A phenylalanine in a loop near the C-terminus of the target, an Srp40 C-terminal domain-containing protein from Penicillium, was the most distinctive residue of the site studied here. Both helices of a 63-residue minibinder lay against it, beside a second loop rich in acidic residues. The structures and binding effects described below were all predicted by computation, and none was measured.

Target sequence: MPKKGTNNEAMKAQTAARKAQQAAAGQPHWYTNNTVLTREENKISQATVQNQLREAPGPNQTTKTGYPHKYYNEDLGPDGRPLFRVRTNSSTTSYREYPVMSTGNTYNFDKKPKARPGPFRAITNQNKTFKGVISHDGKDGNANAGFFHRATEHRT

Starting binder sequence: MKPTVEDYERMFQTIEQEFRELMARLAAQGGSPEQFRRAGRQARRAMTQLSDDYEQFLQEQAQ

Predicted structure:
């Protein structure tokens, strides 16, 4: 007869895995900046984003690079609207942005001189709930140039 | 592949062009004063991040 605690932990693990799979099924598989898809620096997988977010400092932690920090949702898309949801009757919605590195190791958030953040940012709420990926790159695919925009999402 | 000074000049020009295009879209839509102010902050944010990157690039070239 298996121990009750052992069966309970197995059921908890299975439930957590199912919830994670359901959340992942509703998310993109990977992200690209602009239209250049053949360069590794211009794309980042959802798994990489999530792995690097797990290593990110907490929302109240001070860091030498200043990341993560508040994201004011003031970037505008092609339609002239903010990139993320705005609640009309709330001024307390608080986004955070954190560099997510398409190449190399996770962003070194506590280094001087400040590590170069690359073009991609993960956007979360104040509780590190993932909201999306934006990219800081120009129309011609130059990394670290241009306005921020939603990264192109690929579900397949 | 390392950017050149010429690459940085094009990057600054890209931000200026994106700003002009945003301002034109807002004007065509009858944008509010707040929307124009937000567009200015968006451009400043992009310029500040590029300027920080360029300054670091120059420091690396001097080493």
């Amino acid at each position: 007869m298996p121990k009750k605690g052992t069966n309970n932990e197995a059921m908890k693990a299975q439930t957590a895995a199912r919830k994670a799979q359901q959340a992942a099924a509703g998310q993109p598989h990977w992200y690209t900046n602009n239209t250049v898809l053949t360069r590794e620096e211009n794309k980042i997988s959802q798994a990489t984003v999530q792995n690097q977010l797990r290593e990110a400092p907490g929302p109240n932690q001070t860091t030498k690079t200043g990341y993560p920090h508040k994201y004011y949702n003031e970037d505008l898309g092609p339609d002239g609207r903010p990139l993320f949801r705005v609640r009309t009757n709330s001024s307390t919605t608080s986004y955070r942005e954190y560099p997510v590195m398409s190449t190399g190791n996770t962003y070194n958030f506590d280094k001087k001189p400040k590590a170069r953040p690359g073009p991609f940012r993960a956007i979360t709420n104040q509780n590190k709930t993932f909201k999306g990926v934006i990219s800081h790159d120009g129309k011609d695919g130059n990394a670290n140039a241009g306005f921020f925009h939603r990264a192109t999402e690929h579900r397949t | 592949m390392k950017p050149t000074v010429e690459d940085y000049e094009r990057m600054f020009q890209t931000i200026e062009q994106e700003f002009r295009e945003l301002m034109a879209r807002l004007a065509a839509q009858g944008g509010s004063p707040e929307q124009f102010r937000r567009a200015g902050r968006q451009a400043r944010r992009a310029m500040t991040q590029l300027s920080d990157d360029y300054e670091q690039f120059l420091q690396e070239q001097a080493q």

Each mutant was made from, and compared with, the best design so far, termed the template. All mutations were in the binder, and every residue named with a number above 63, including that phenylalanine, Phe147, belongs to the target.

The first mutant was Thr14→Glu + Ala46→Pro. Thr14, in helix 1, had grazed the target's Lys139, and Ala46, in helix 2, had packed on Phe147. With both mutations in place, the binder was predicted to underperform the template. No reliable pose emerged. Proline probably distorted helix 2, although the two effects were not separated.

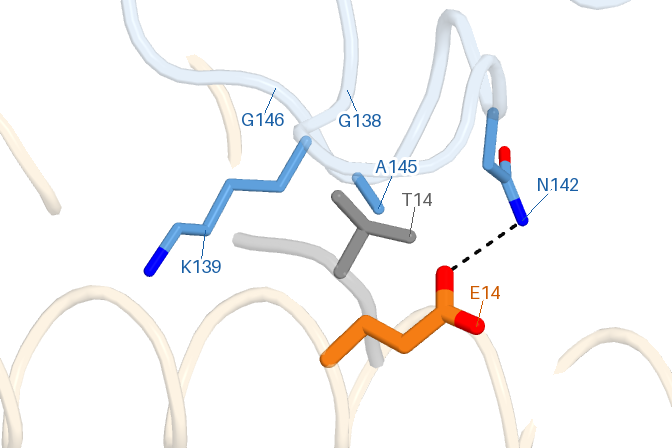
Thr14→Glu near Lys139 and Asn142, with the old side chain in gray, the new one in orange and target residues in blue. In every panel, a dashed line is a polar contact in that particular model; the description keeps to bonds found in a majority of the models.

In Gln42→Glu + Ala43→Asp, both original helix 2 residues had touched Phe147, and Gln42 had also packed on Asp75 and hydrogen-bonded to the Leu76 backbone. Carrying this pair, the binder was expected to bind far more weakly than the template. Its placement was uncertain. Two carboxylates beside an aromatic ring and the acidic Glu74 and Asp75 would plausibly be both poorly solvated and repelled.

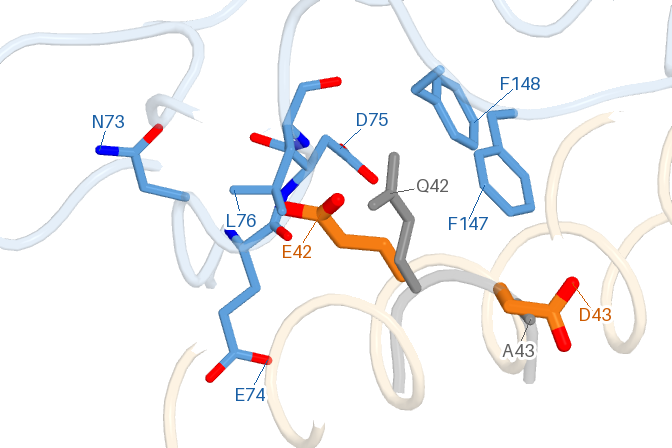
Gln42→Glu + Ala43→Asp, laid onto the template's pose, near Glu74, Asp75, Leu76 and Phe147.

Arg41→Ile + Asp53→Ser replaced two helix 2 residues that had formed salt bridges, with Glu74 and Arg116 respectively. In summary, the predicted change was neutral. Ile41 still packed on Glu74, Ser53 only brushed Arg116, and Ile15 lost contact with Gly146. Neither salt bridge appeared essential, perhaps because exposed ion pairs gain little over contact with water.

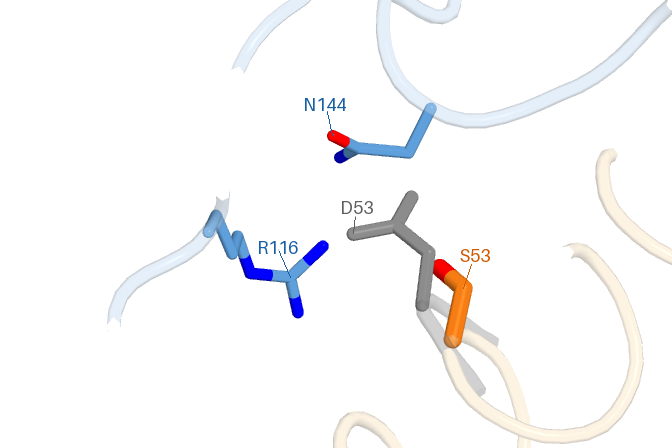
Asp53→Ser beside Arg116 and Asn144.

Gln42→Phe put an aromatic ring in place of the glutamine lying among Asp75, Leu76 and Phe147. Against the template, this variant lost heavily on predicted affinity. It could not be docked with confidence, suggesting that the rigid ring did not fit between the two target loops.

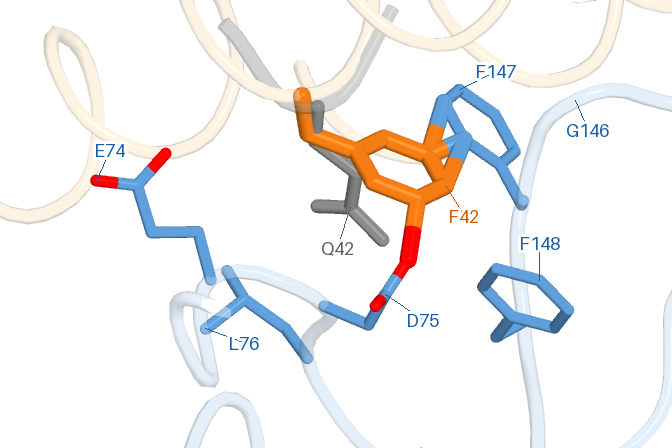
Gln42→Phe among Asp75, Leu76 and Phe147.

Ile15→Thr + Arg25→Ala altered helix 1, where Ile15 had packed on Gly146 and Arg25 had just reached Pro78. With these mutations in place, the binder matched the template in modelled affinity. Thr15 hydrogen-bonded to the Gly146 backbone and packed on Phe147, while Ala25 made no lasting contact. The new polar interaction may have offset the lost hydrophobic surface.

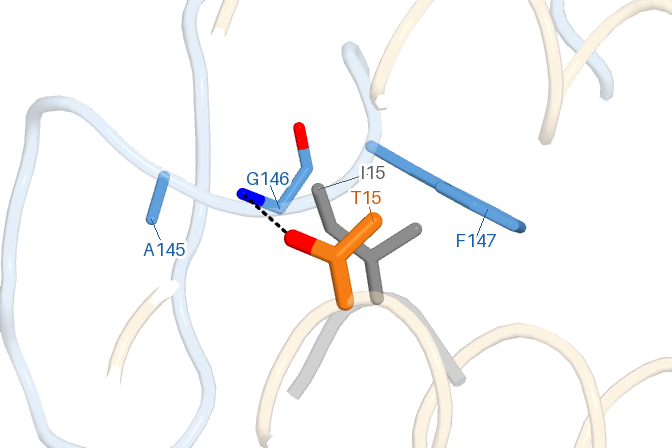
Ile15→Thr beside Ala145, Gly146 and Phe147.

Ala46→Glu lengthened and charged a helix 2 side chain that had rested on Phe147. Carrying it, the binder was computed to be much weaker than the template. No dependable pose was obtained. The close approach of the helix to the target probably left no room to accommodate or solvate a carboxylate.

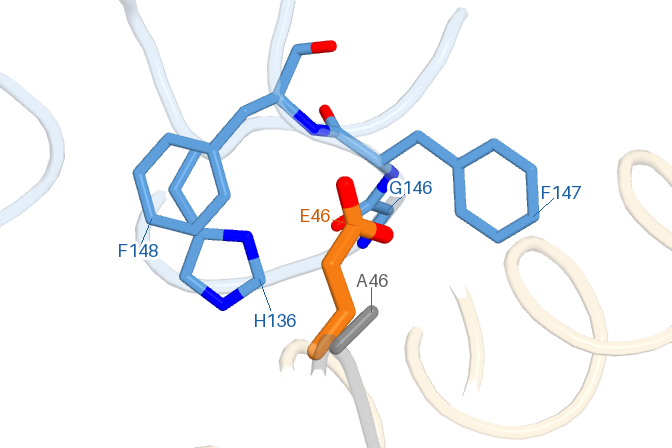
Ala46→Glu, laid onto the template's pose, near Gly146, Phe147 and Phe148.

Arg38→Asn + Arg45→Met removed two positive charges from helix 2. Arg38 had packed on Glu74, while Arg45 had packed on Tyr71 and Phe148 and formed salt bridges with Asp75 and Glu97. Overall, the pair was a major predicted setback. The binding mode became uncertain. Lost charge complementarity with the acidic patch was a likely cause, though neither mutation was tested alone.

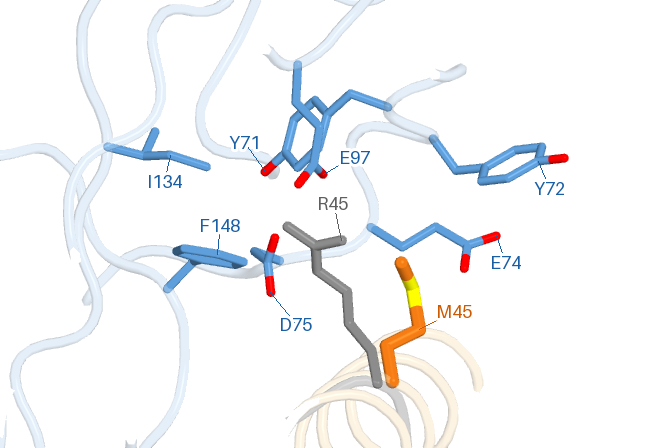
Arg45→Met near Tyr71, Asp75, Glu97 and Phe148.

Arg37→Leu + Gln42→Ala combined a helix 2 position lacking steady target contact with the glutamine that had hydrogen-bonded to Leu76. Against the template, the variant won on predicted affinity, and it became the new template. Leu37 stayed clear of the target, and Ala42 packed on Glu74, Asp75 and Phe147. Elsewhere, Leu26 reached Leu76, Arg38 reached Pro82 and Ala46 reached Gly146, while Arg45 lost Tyr71 and Glu97, and Asp53 lost its bridge to Arg116. The small alanine may have let the helices settle more snugly against the loops.

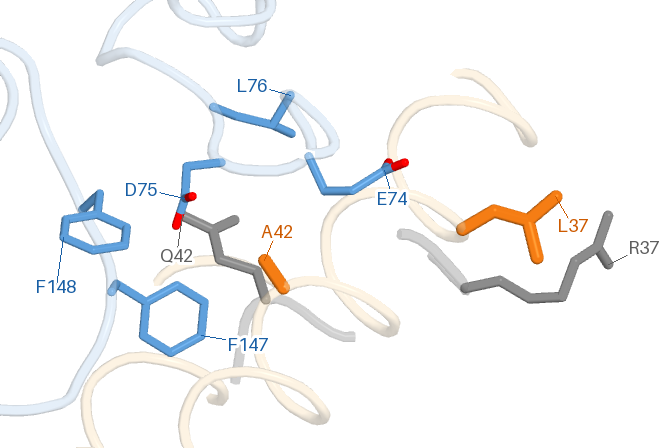
Arg37→Leu + Gln42→Ala, with Glu74, Asp75, Leu76 and Phe147.

Ala42→Gln reversed one of those mutations, replacing the methyl group that had touched Glu74, Asp75 and Phe147. With glutamine restored, the binder was predicted to underperform the template. The hydrogen bond to Leu76 returned and helix 1 gained some contacts, but the Leu26–Leu76 and Ala46–Gly146 contacts disappeared. Because Leu37 was retained, this isolated a benefit of Ala42, whose close fit apparently outweighed the hydrogen bond.

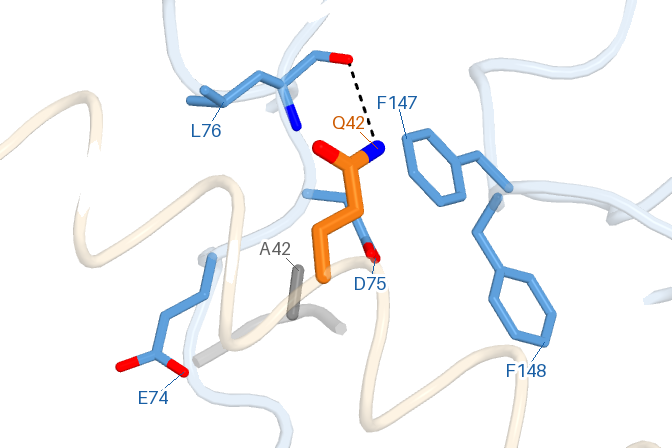
Ala42→Gln beside Asp75, Leu76 and Phe147.

Tyr54→Leu + Glu60→Tyr changed the far end of helix 2, where Tyr54 had made no stable target contact and Glu60 had paired with Arg116. Carrying both, the binder was expected to be no different in affinity from the template. Leu54 remained off the target, Tyr60 packed on Pro113, and Gln56 gained contact with Lys114. This edge of the site seemed to accept packing in exchange for a salt bridge.

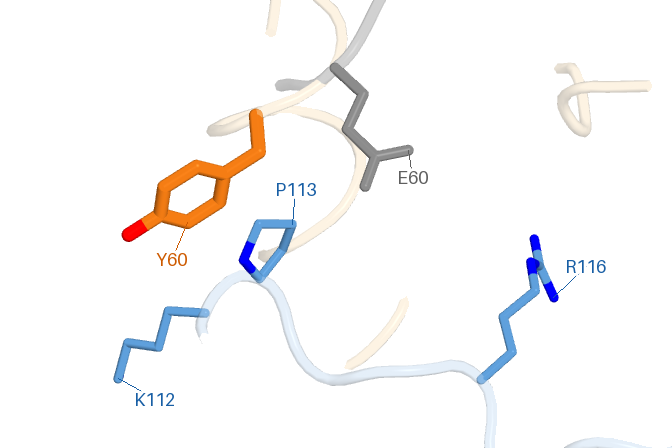
Glu60→Tyr near Lys112, Pro113 and Arg116.

In Leu22→Pro + Glu60→Met, the helix 1 leucine had packed on Phe147 and the glutamate had bridged to Arg116. The net predicted result was a severe setback. No convincing complex formed in the model. Since position 60 had just tolerated losing its charge, the likelier cause was proline, which cannot donate a helical backbone hydrogen bond.

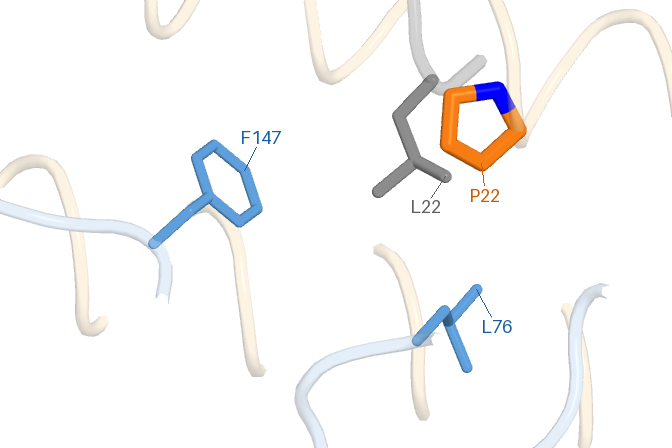
Leu22→Pro near Leu76 and Phe147.

Ala42→Val added two methyl groups to the side chain nestled against Glu74, Asp75 and Phe147. Against the template, the variant lost by a wide margin on computed affinity. Val42 kept all three partners, and Glu18 and Asp53 gained polar interactions, but Leu26 left Leu76 and Arg38 lost both Pro82 and a hydrogen bond to the Asn73 backbone. Size alone could not explain this, as the longer glutamine had cost less. Branching next to the backbone, which also suits helices poorly, may have held the binder off the acidic loop.

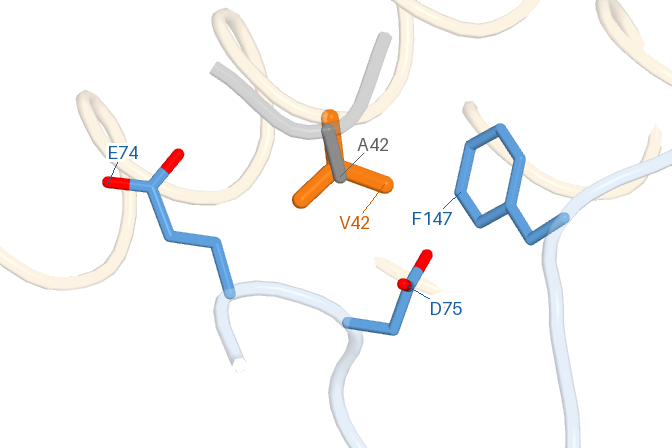
Ala42→Val against Glu74, Asp75 and Phe147.

Glu34→Arg + Ala42→Gln changed a helix 2 glutamate with no persistent target contact, together with the same tightly packed alanine. With the pair in place, the binder fell below the template in predicted affinity. Arg34 found no partner, Gln42 packed on Asp75, Leu76 and Phe147, and the pose shifted. Arg45 regained Tyr71 and Glu97, but the Phe19–Phe147 and Leu26–Leu76 contacts were lost, as was a hydrogen bond from Gln35 to the Gly80 backbone. The glutamine alone could have accounted for the decline.

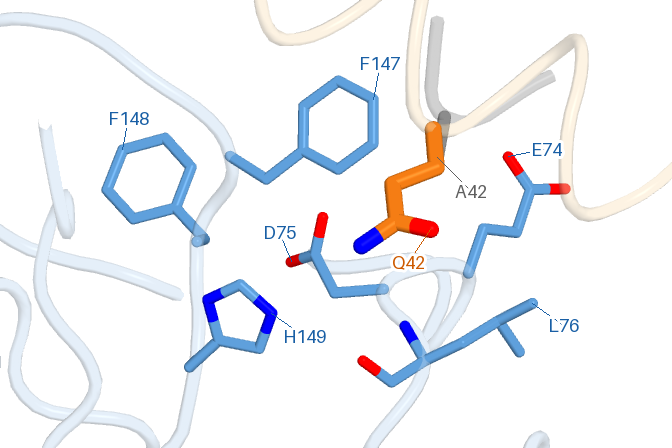
Ala42→Gln with Asp75, Leu76, Phe147 and Phe148.

Met11→His + Ala42→Gln paired that substitution of the alanine with one in helix 1, where Met11 had packed on Asn142. Carrying both, the binder was modelled as weaker than the template. His11 hydrogen-bonded to Asn142 and packed on Asp140, Asn142 and Ala145, while Glu18 came near both Lys139 and the like-charged Asp137. With Gln42 present, Phe19 again left Phe147 and Leu26 left Leu76, so any contribution from histidine may have been masked.

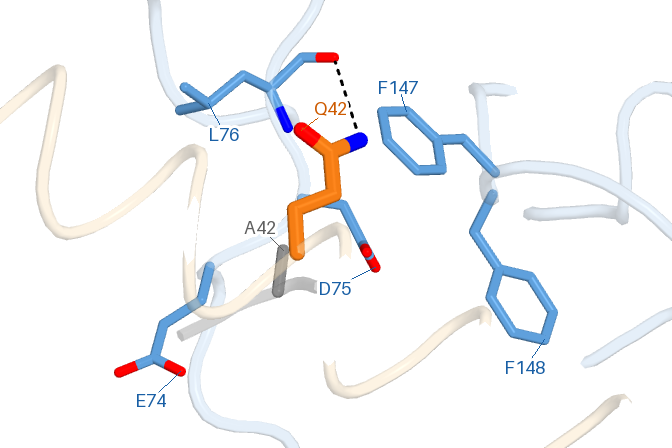
Ala42→Gln near Glu74, Asp75, Leu76 and Phe147.

Glu9→Gln + Ala43→Lys altered a helix 1 residue with no steady target contact and a helix 2 alanine that had packed on Phe147. Taken together, the mutations were a predicted improvement, and both were carried forward. Gln9 stayed off the target, Lys43 packed on Phe147, and Asp53 switched its salt bridge from Lys114 to Arg116. Lysine's methylene chain could cover the ring, and both mutations made the binder less negative, which might suit the acidic loop. Neither could be credited individually.

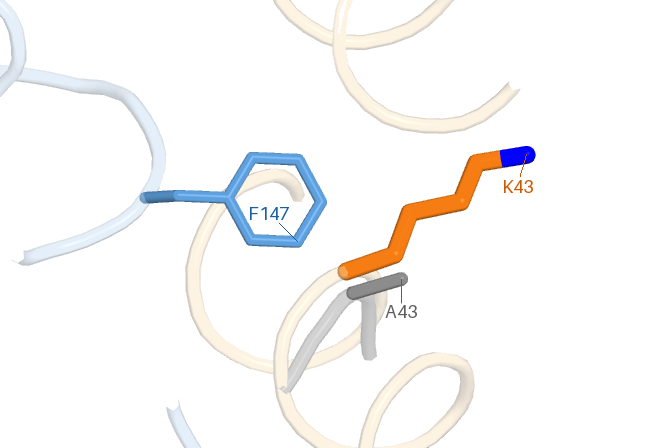
Ala43→Lys beside Phe147.

Phe19→Ala + Arg45→Glu affected both helices. Phe19 had packed on Phe147, and Arg45 had bridged to Asp75, hydrogen-bonded to the Gly146 backbone and packed on Phe148. Against the template, the variant lost badly on expected affinity. Its position on the target was unresolved. Removal of aromatic packing and charge reversal beside Asp75 were each plausible causes.

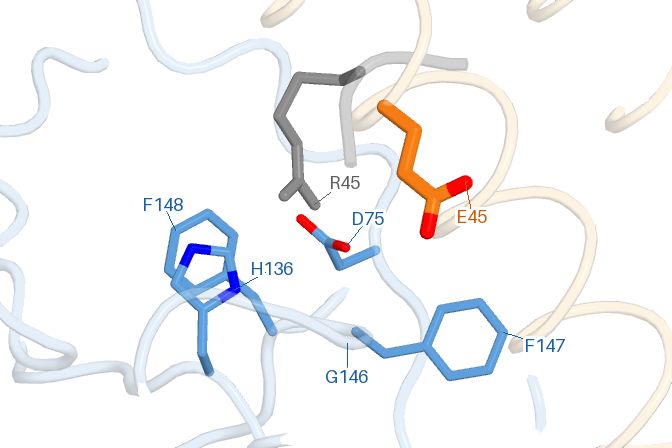
Arg45→Glu near Asp75, Gly146 and Phe148.

Met11→His was then tested alone, in a template where the methionine no longer touched the target consistently. With histidine in place, the binder was predicted to outperform the template, and the mutation was kept. His11 packed on Asn142, and Asp53 gained a backbone hydrogen bond with Arg116. The compact, polar imidazole probably suited this polar loop better than a flexible methionine.

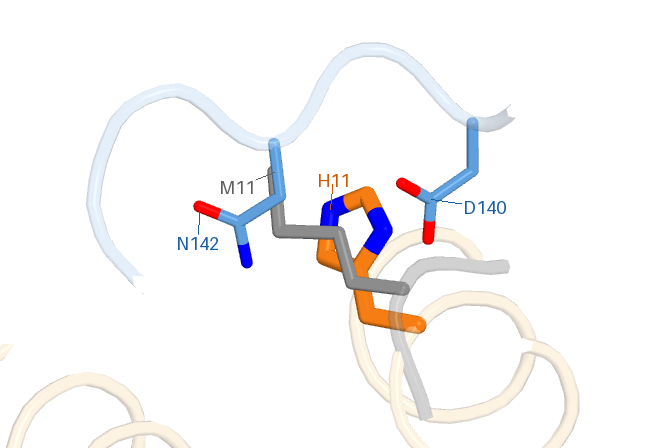
Met11→His near Asp140 and Asn142.

That mutant was the best design overall. It carried Glu9→Gln + Met11→His + Arg37→Leu + Gln42→Ala + Ala43→Lys, had a confidently modelled interface, and was predicted to bind far better than the starting design.

Final binder sequence: MKPTVEDYQRHFQTIEQEFRELMARLAAQGGSPEQFLRAGRAKRRAMTQLSDDYEQFLQEQAQ

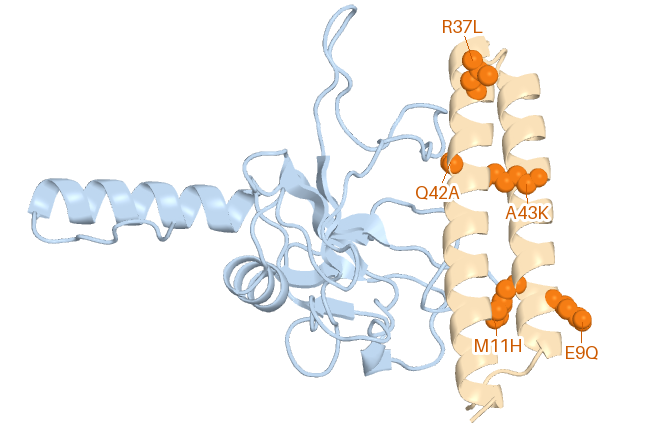
The final complex, with the target in pale blue, the binder in pale orange and side chains differing from the start as orange spheres.

The predictions favored a binder that surrounded the target's Phe147 with Phe19, Ala42 and the aliphatic parts of Glu18 and Lys43, while Leu26 covered Leu76. The clearest preference was for alanine at position 42, where glutamine was poorer and valine and phenylalanine much poorer. Alanine was also favored over glutamate at 46, and histidine over methionine at 11, facing Asn142. Arginines at 38 and 45 appeared to suit the acidic loop, although they were only mutated in pairs with another change. Positions 15, 25, 41, 53, 54 and 60 tolerated the substitutions made in the neutral mutants. The predictions argued against proline within either helix, branched or bulky side chains at 42, and new acidic residues at 42, 43, 45 or 46, where helix 2 met Asp75 and Phe147.